The target is the CheW protein from Betaproteobacteria.

Target sequence: MAKTSNLREFQEAILLRLKEATAKGGAVSTSRLGVIVGSKRVLINLHEVSEVLPVPPMQHVPLTQPWFLGVANVRGNLYNITDLAQFMGLPPTPKSINNRIVLINSEVTTQVAVVIDSLVGLRSVEAMKRKPANKNNKNKAAYLSESSYEDVDKNEWFELNVEALVQDKVFIQPTIS

Starting binder: SNEFSNMSREEVEEFRGELMGAMEFYREVLEELKDDDSEEAKRTKKEVREDMEALQPYIRSLERLLN

In silico complex, binder last:
Amino acid sequence: MAKTSNLREFQEAILLRLKEATAKGGAVSTSRLGVIVGSKRVLINLHEVSEVLPVPPMQHVPLTQPWFLGVANVRGNLYNITDLAQFMGLPPTPKSINNRIVLINSEVTTQVAVVIDSLVGLRSVEAMKRKPANKNNKNKAAYLSESSYEDVDKNEWFELNVEALVQDKVFIQPTIS
Amino acid sequence: SNEFSNMSREEVEEFRGELMGAMEFYREVLEELKDDDSEEAKRTKKEVREDMEALQPYIRSLERLLN
């Protein structure tokens, strides 16, 4: 049985179902979406995510920044699609069958999606150890926290500051002047 | 308070069943990979176990509403 080959689609479906069932503020505050962005392990607060989908066909928009990949129709709504790694100052996301878009919750911003390298899964920070910022490792990517969470296998995870990202004037206005 | 408090008892029972089905799917993935010692398989098994753990608080919340 090829259950493993459907794992990522199943994770996407469960996330959507969980978001629907906990609508109107029911999300558990310790829940995170674990993703890979520019080879980094990134946590996104689950209440800031509406959906995770395969990368859709996109319409390129002329005279926009290279990290602005274009626009896509997602079930009748037009979304701005940004390469998150590239916007954060990391190398552009390599094309892969594992790439996904993360749709940002409409209560945070409207019709914004970001490309990630891959989906890792649902995570809880209750199961992790919080680590303070490490002064000696100041390799900062924009919009990632300097503090981290350490999982049971000693992997570090950094939270994405979604509010700061979507309020960034360059992010909002991707045009080349 | 409970994140599912707006659901009827029937909706709570149904959704708990859905999450238990998800746990069963994850167990089947682990079973498919049980003898695969590749690094990719080890990573996948870890990710699946973490997903299962992350669902437990939701299952417990639903169970509290049924008791």

All structures and changes in binding described here are computed predictions, not measurements.

What happens with Phe25Arg and Val29Asn, where the binder's first helix meets target Lys3, Thr4, Asn6, Leu7 and Phe10? The mutant is predicted to bind far worse than the starting design, which remains the template. Arg25 keeps only Phe10, Asn29 grazes Leu7, and binder Glu28 loses its salt bridge to Lys3. Polar side chains probably cover this partly hydrophobic surface poorly.

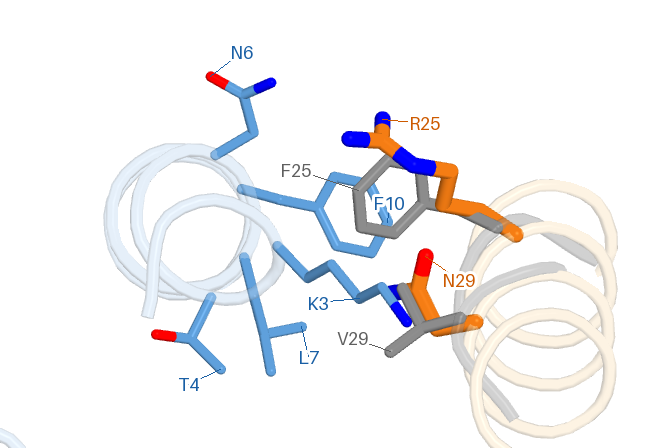
Phe25Arg and Val29Asn near target Lys3, Leu7 and Phe10, with old side chains gray, new ones orange and target residues blue. Each close-up shows one of several predicted models, with close polar atoms joined by dashes; the description keeps to bonds found in a majority of the models.

How do Ala22Glu and Leu55Ala fare, given that the alanine rests on target Phe10 and Ile14 and the leucine on target Leu122? They come out far behind in the prediction, with no reliable binding arrangement. Lost hydrophobic bulk at 55 or added charge at 22 could contribute.

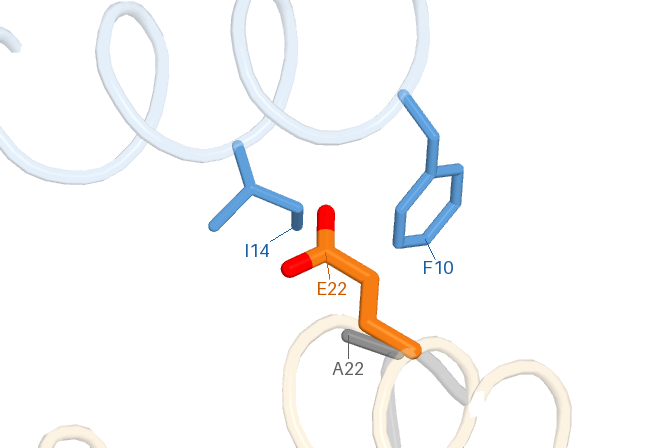
Ala22Glu, overlaid on the template's pose, beside target Phe10 and Ile14.

What if Ala22Asn is paired with Phe25Leu, changing both residues that flank target Phe10 along that helical turn? Predicted affinity is much lower. Asn22 holds only target Ile14, and Leu25 just brushes target Lys3. Neither retains Phe10, suggesting that this ring needs closer nonpolar cover.

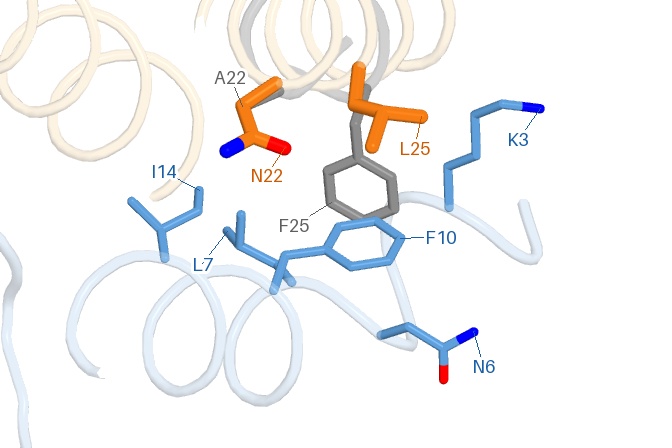
Phe25Leu and Ala22Asn with target Lys3, Leu7, Phe10 and Ile14.

What about Glu3Asp, at a loop residue touching target Thr22 and Gly26, with Glu47Gly, at one contacting target Arg8 and Val120? The mutant is far inferior by the score. Asp3 shifts to target Ala27, while Gly47 makes no lasting contact. Glycine gives up the salt bridge to Arg8 and may also loosen the second helix.

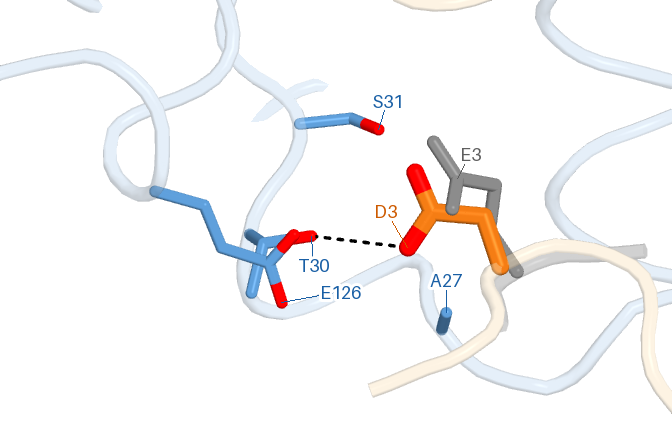
Glu3Asp near target Ala27, Thr30 and Ser31, with the old binder overlaid on the new pose.

What follows from Tyr26Asn, Glu50Thr, Leu55Phe and Tyr58Ser, where Tyr26 touches target Leu7 and Phe10, Glu50 meets Arg123, Leu55 meets Leu122, and Tyr58 contacts Leu18, Val28 and Ser31? The set is predicted to be strongly deleterious, and the binder's placement becomes uncertain. Trading two large rings for small polar groups plausibly strips packing from both helices.

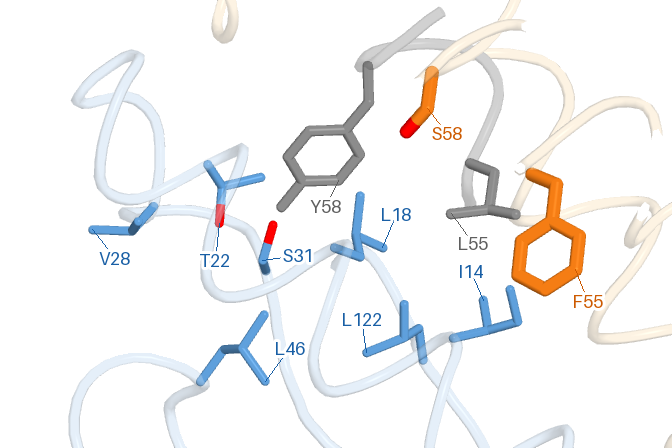
Tyr58Ser and Leu55Phe among target Leu18, Val28, Ser31 and Leu122.

How does the binder respond to Phe15Leu, Ala22Phe, Phe25Ile and Tyr26Val, at positions lining the target's helix from Lys3 to Ala21? It is predicted to bind far worse, and no trustworthy complex emerges. All four new residues are hydrophobic, so shape probably matters here as well as greasiness.

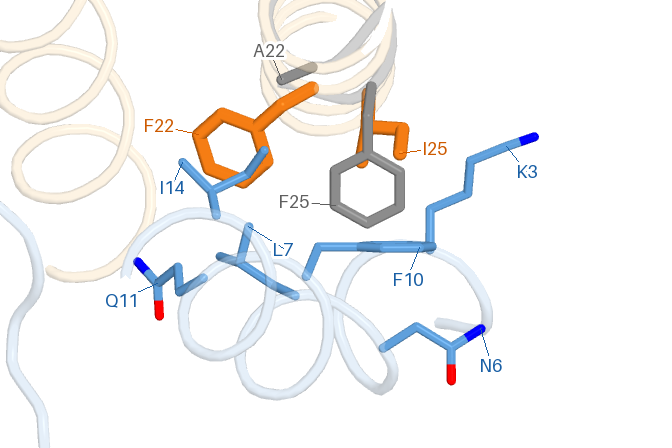
Ala22Phe and Phe25Ile facing target Leu7, Phe10 and Ile14.

What comes of Glu3Leu, beside target Thr22 and Gly26, together with Arg16His, Met20Gln and Arg64Glu, at positions lacking steady target contact? This mutant comes out ahead in the prediction and becomes the template. Leu3 lightly touches target Thr22 and Gly25 through Val28, and binder Met7 and Glu11 now reach target Lys24. Leucine may suit this uncharged stretch, though the other three replacements, still away from the target, could contribute indirectly.

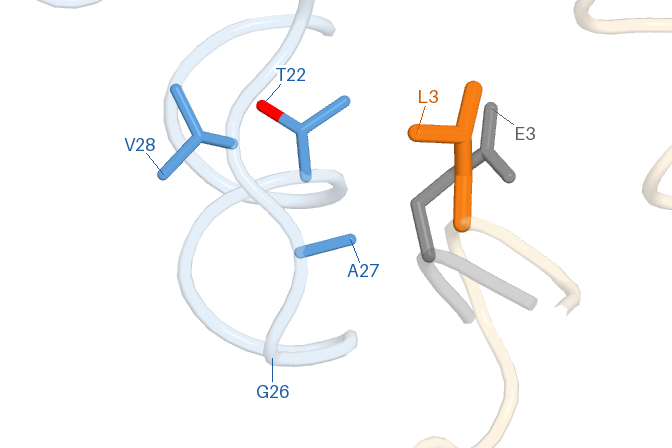
Glu3Leu beside target Thr22, Gly26, Ala27 and Val28.

What of Leu3Ile, Glu11Met, Ala22Glu and Glu50Asp, whose old residues meet the target's Thr22 loop, Lys24, Phe10 and Ile14, and Arg123, respectively? Predicted affinity is lower. Ile3 packs on Thr22, Met11 loses the salt bridge to Lys24, and Glu22 keeps both hydrophobic partners, so a larger residue can fit there. Asp50 forms a salt bridge with Arg123 but lies near target Asp151 and Asp153, whose repulsion may offset it.

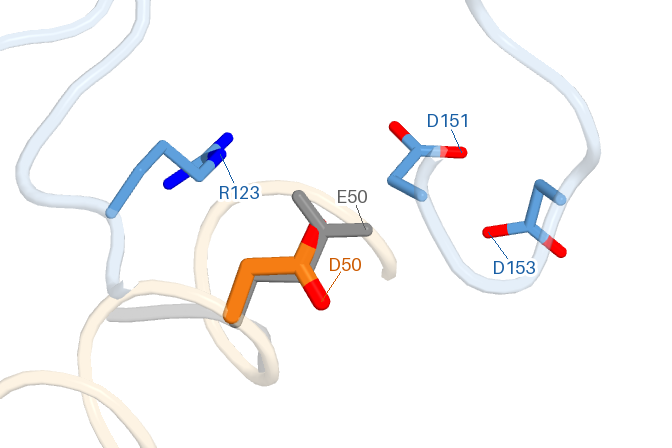
Glu50Asp with target Arg123, Asp151 and Asp153.

Where does the prediction go with Met7Leu, at a loop residue lying on target Ala21 and Lys24, and Met23Gln, at one with no stable target contact? The pair is predicted to be beneficial and is carried into the template. Leu7 only skims Ala21, and binder Glu11 lets go of Lys24, but binder Pro57 and Tyr58 now pack on target Val28, with Tyr58 hydrogen-bonding to its backbone. That closer fit may help, although the replacements' own contacts do not explain the gain.

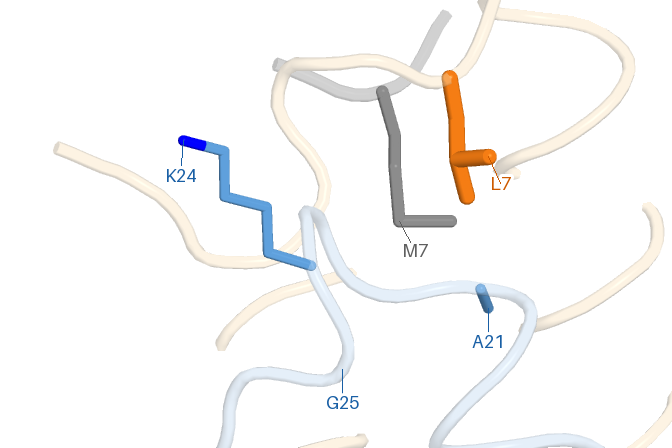
Met7Leu near target Ala21, Lys24 and Gly25.

What is the effect of Ala54Thr, against target Leu122 and Arg123, combined with Tyr58Trp, where tyrosine packs on target Leu18 and Ala27 and hydrogen-bonds to Val28 and Ser31? The mutant falls far behind in the prediction, without a dependable docked position. Both replacements add bulk and may crowd the site, and tryptophan lacks the tyrosine hydroxyl.

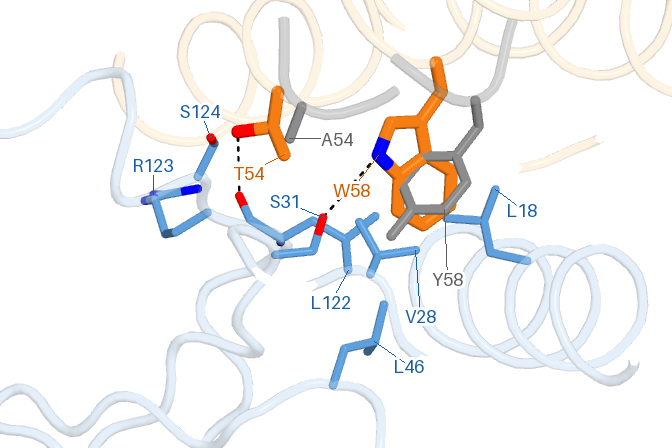
Tyr58Trp and Ala54Thr with target Leu18, Val28, Ser31, Leu122 and Arg123.

How about Phe4Trp, Phe15Tyr, Glu28Met and Lys46Glu, where the phenylalanines surround target Ala21 and the charged residues form salt bridges with target Lys3 and Asp153, respectively? By the score, the result is far inferior. Trp4 keeps its contacts, but Tyr15 loses target Leu18, Met28 scarcely reaches Lys3, and Glu46 sets a negative charge beside Asp153. Breaking both salt bridges is a likely part of the cost.

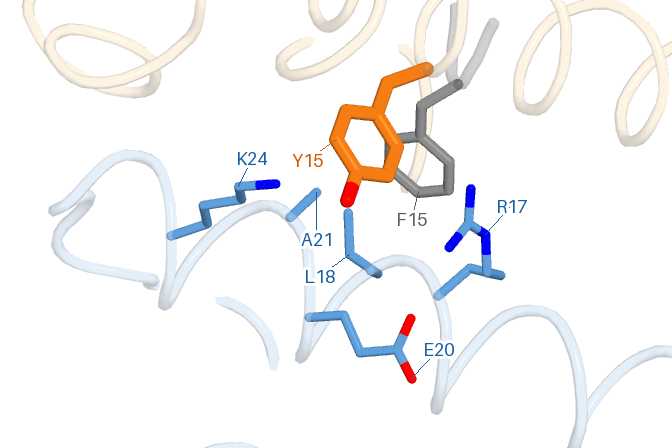
Phe15Tyr beside target Arg17, Leu18 and Ala21.

What happens when Phe15Leu, on target Arg17, Leu18 and Ala21, accompanies Tyr58Phe, at the hydrogen-bond partner of target Val28 and Ser31? Predicted affinity drops sharply. Leu15 retains only Arg17, while Phe58 still packs on Leu18 and Ser31 but makes neither hydrogen bond. Reduced packing and the missing hydroxyl may both matter.

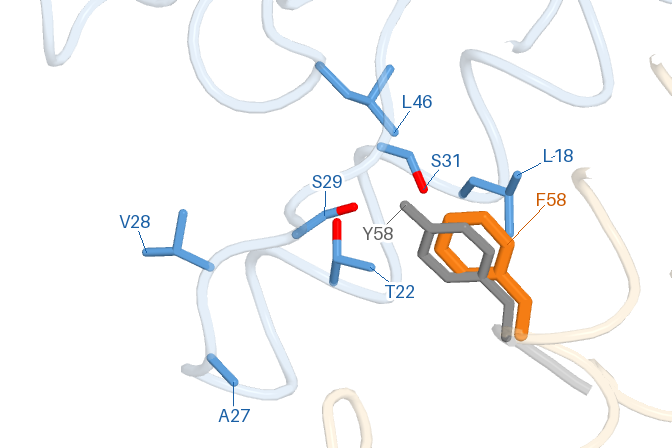
Tyr58Phe with target Leu18, Val28 and Ser31.

How do Leu7Phe, Ala22Thr, Glu28Arg and Val29Ser perform, where Leu7 grazes target Ala21, Ala22 meets Phe10 and Ile14, Glu28 pairs with Lys3, and Val29 touches Lys3 and Thr4? Together they are predicted to be highly deleterious, leaving the binding mode unresolved. Arginine could repel Lys3, and serine offers less packing surface than valine.

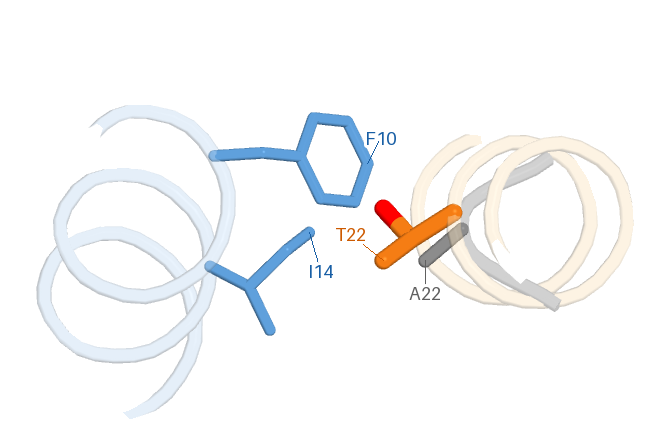
Ala22Thr, overlaid on the template's pose, beside target Phe10 and Ile14.

What about Glu18His, Glu50Tyr, Asp51Ala and Leu55Lys, where Glu18 pairs with target Arg17, Glu50 touches Arg123, Asp51 bonds to Gln11, Leu122 and Arg123, and Leu55 packs on Leu122? The mutant is predicted to bind much worse and cannot be placed with confidence. Removing three acids and adding a lysine probably suits this arginine-bearing surface poorly, and alanine cannot reproduce Asp51's polar network.

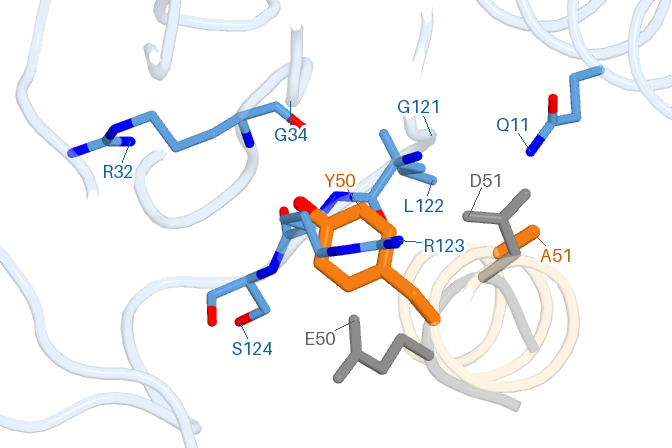
Glu50Tyr and Asp51Ala, overlaid on the template's pose, near target Gln11, Leu122 and Arg123.

What results from Tyr26Phe, Glu28Ala, Val48Leu and Glu50Val, given that Tyr26 and Val48 share target Leu7 while the glutamates meet target Lys3 and Arg123? The prediction puts this mutant far behind, with no convincing arrangement on the target. Losing two acids near positive residues may hurt, as may the extra bulk at 48.

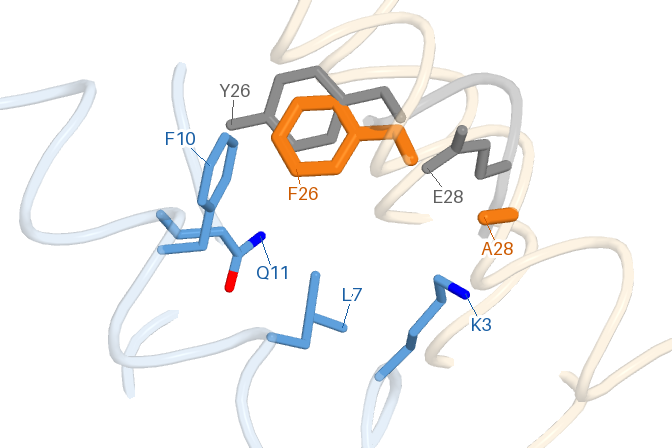
Tyr26Phe and Glu28Ala near target Lys3, Leu7 and Phe10.

What if Glu28Tyr, at the salt bridge to target Lys3, joins Tyr58Phe, at the hydrogen bonds to target Val28 and Ser31? Predicted affinity is far lower, and the model settles on no credible complex. The pair probably removes polar anchors at opposite ends of the interface.

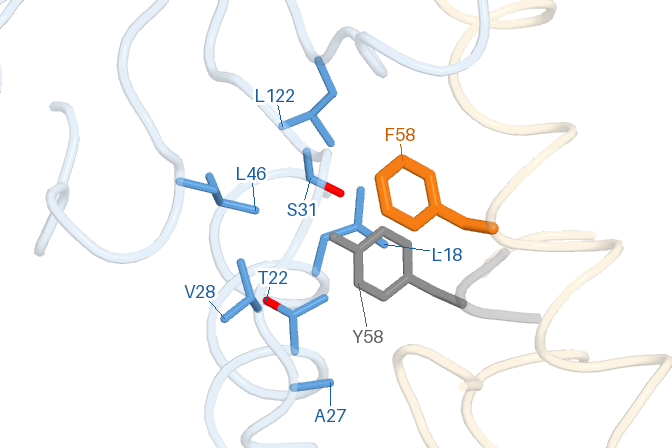
Tyr58Phe among target Leu18, Ala27, Val28 and Ser31.

The best design overall carries Glu3Leu, Met7Leu, Arg16His, Met20Gln, Met23Gln and Arg64Glu. It is predicted to bind far better than the starting binder, with a confidently modelled interface.

Final binder: SNLFSNLSREEVEEFHGELQGAQEFYREVLEELKDDDSEEAKRTKKEVREDMEALQPYIRSLEELLN

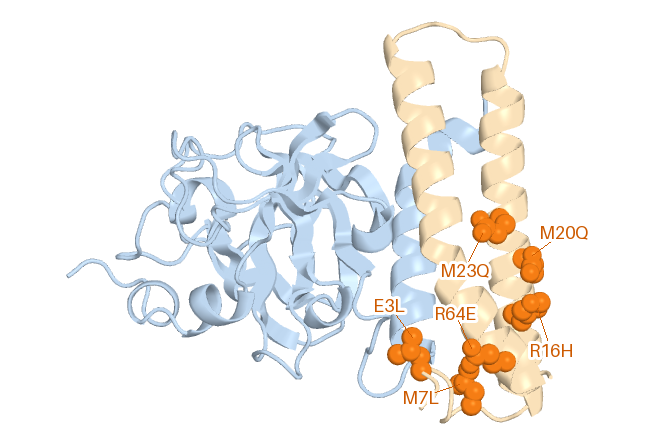
The final complex, with the target pale blue, the binder pale orange and side chains that differ from the start as orange spheres.

So what does this target want from a binder? Every mutant combines replacements, so single-position preferences are inferences. The predictions favor aromatic residues at binder positions 15, 25 and 26 along the target's Leu7, Phe10 and Leu18 face, with compact nonpolar Ala22, Val29 and Val48 nearby. They also favor Ala54 and Leu55 against target Leu122, and tyrosine at 58 for both packing and hydrogen bonding.

Around this core, the favored charges are complementary: binder Glu18, Glu28, Glu47 and Asp51 face target Arg17, Lys3, Arg8 and Arg123, and binder Lys46 faces target Asp153. The predicted gains come from changes to the binder's N-terminal loop, with leucines at 3 and 7, alongside positions outside the interface. The predictions argue against shrinking the aromatic residues, dropping the Tyr58 hydroxyl, and neutralizing or reversing those charge pairs.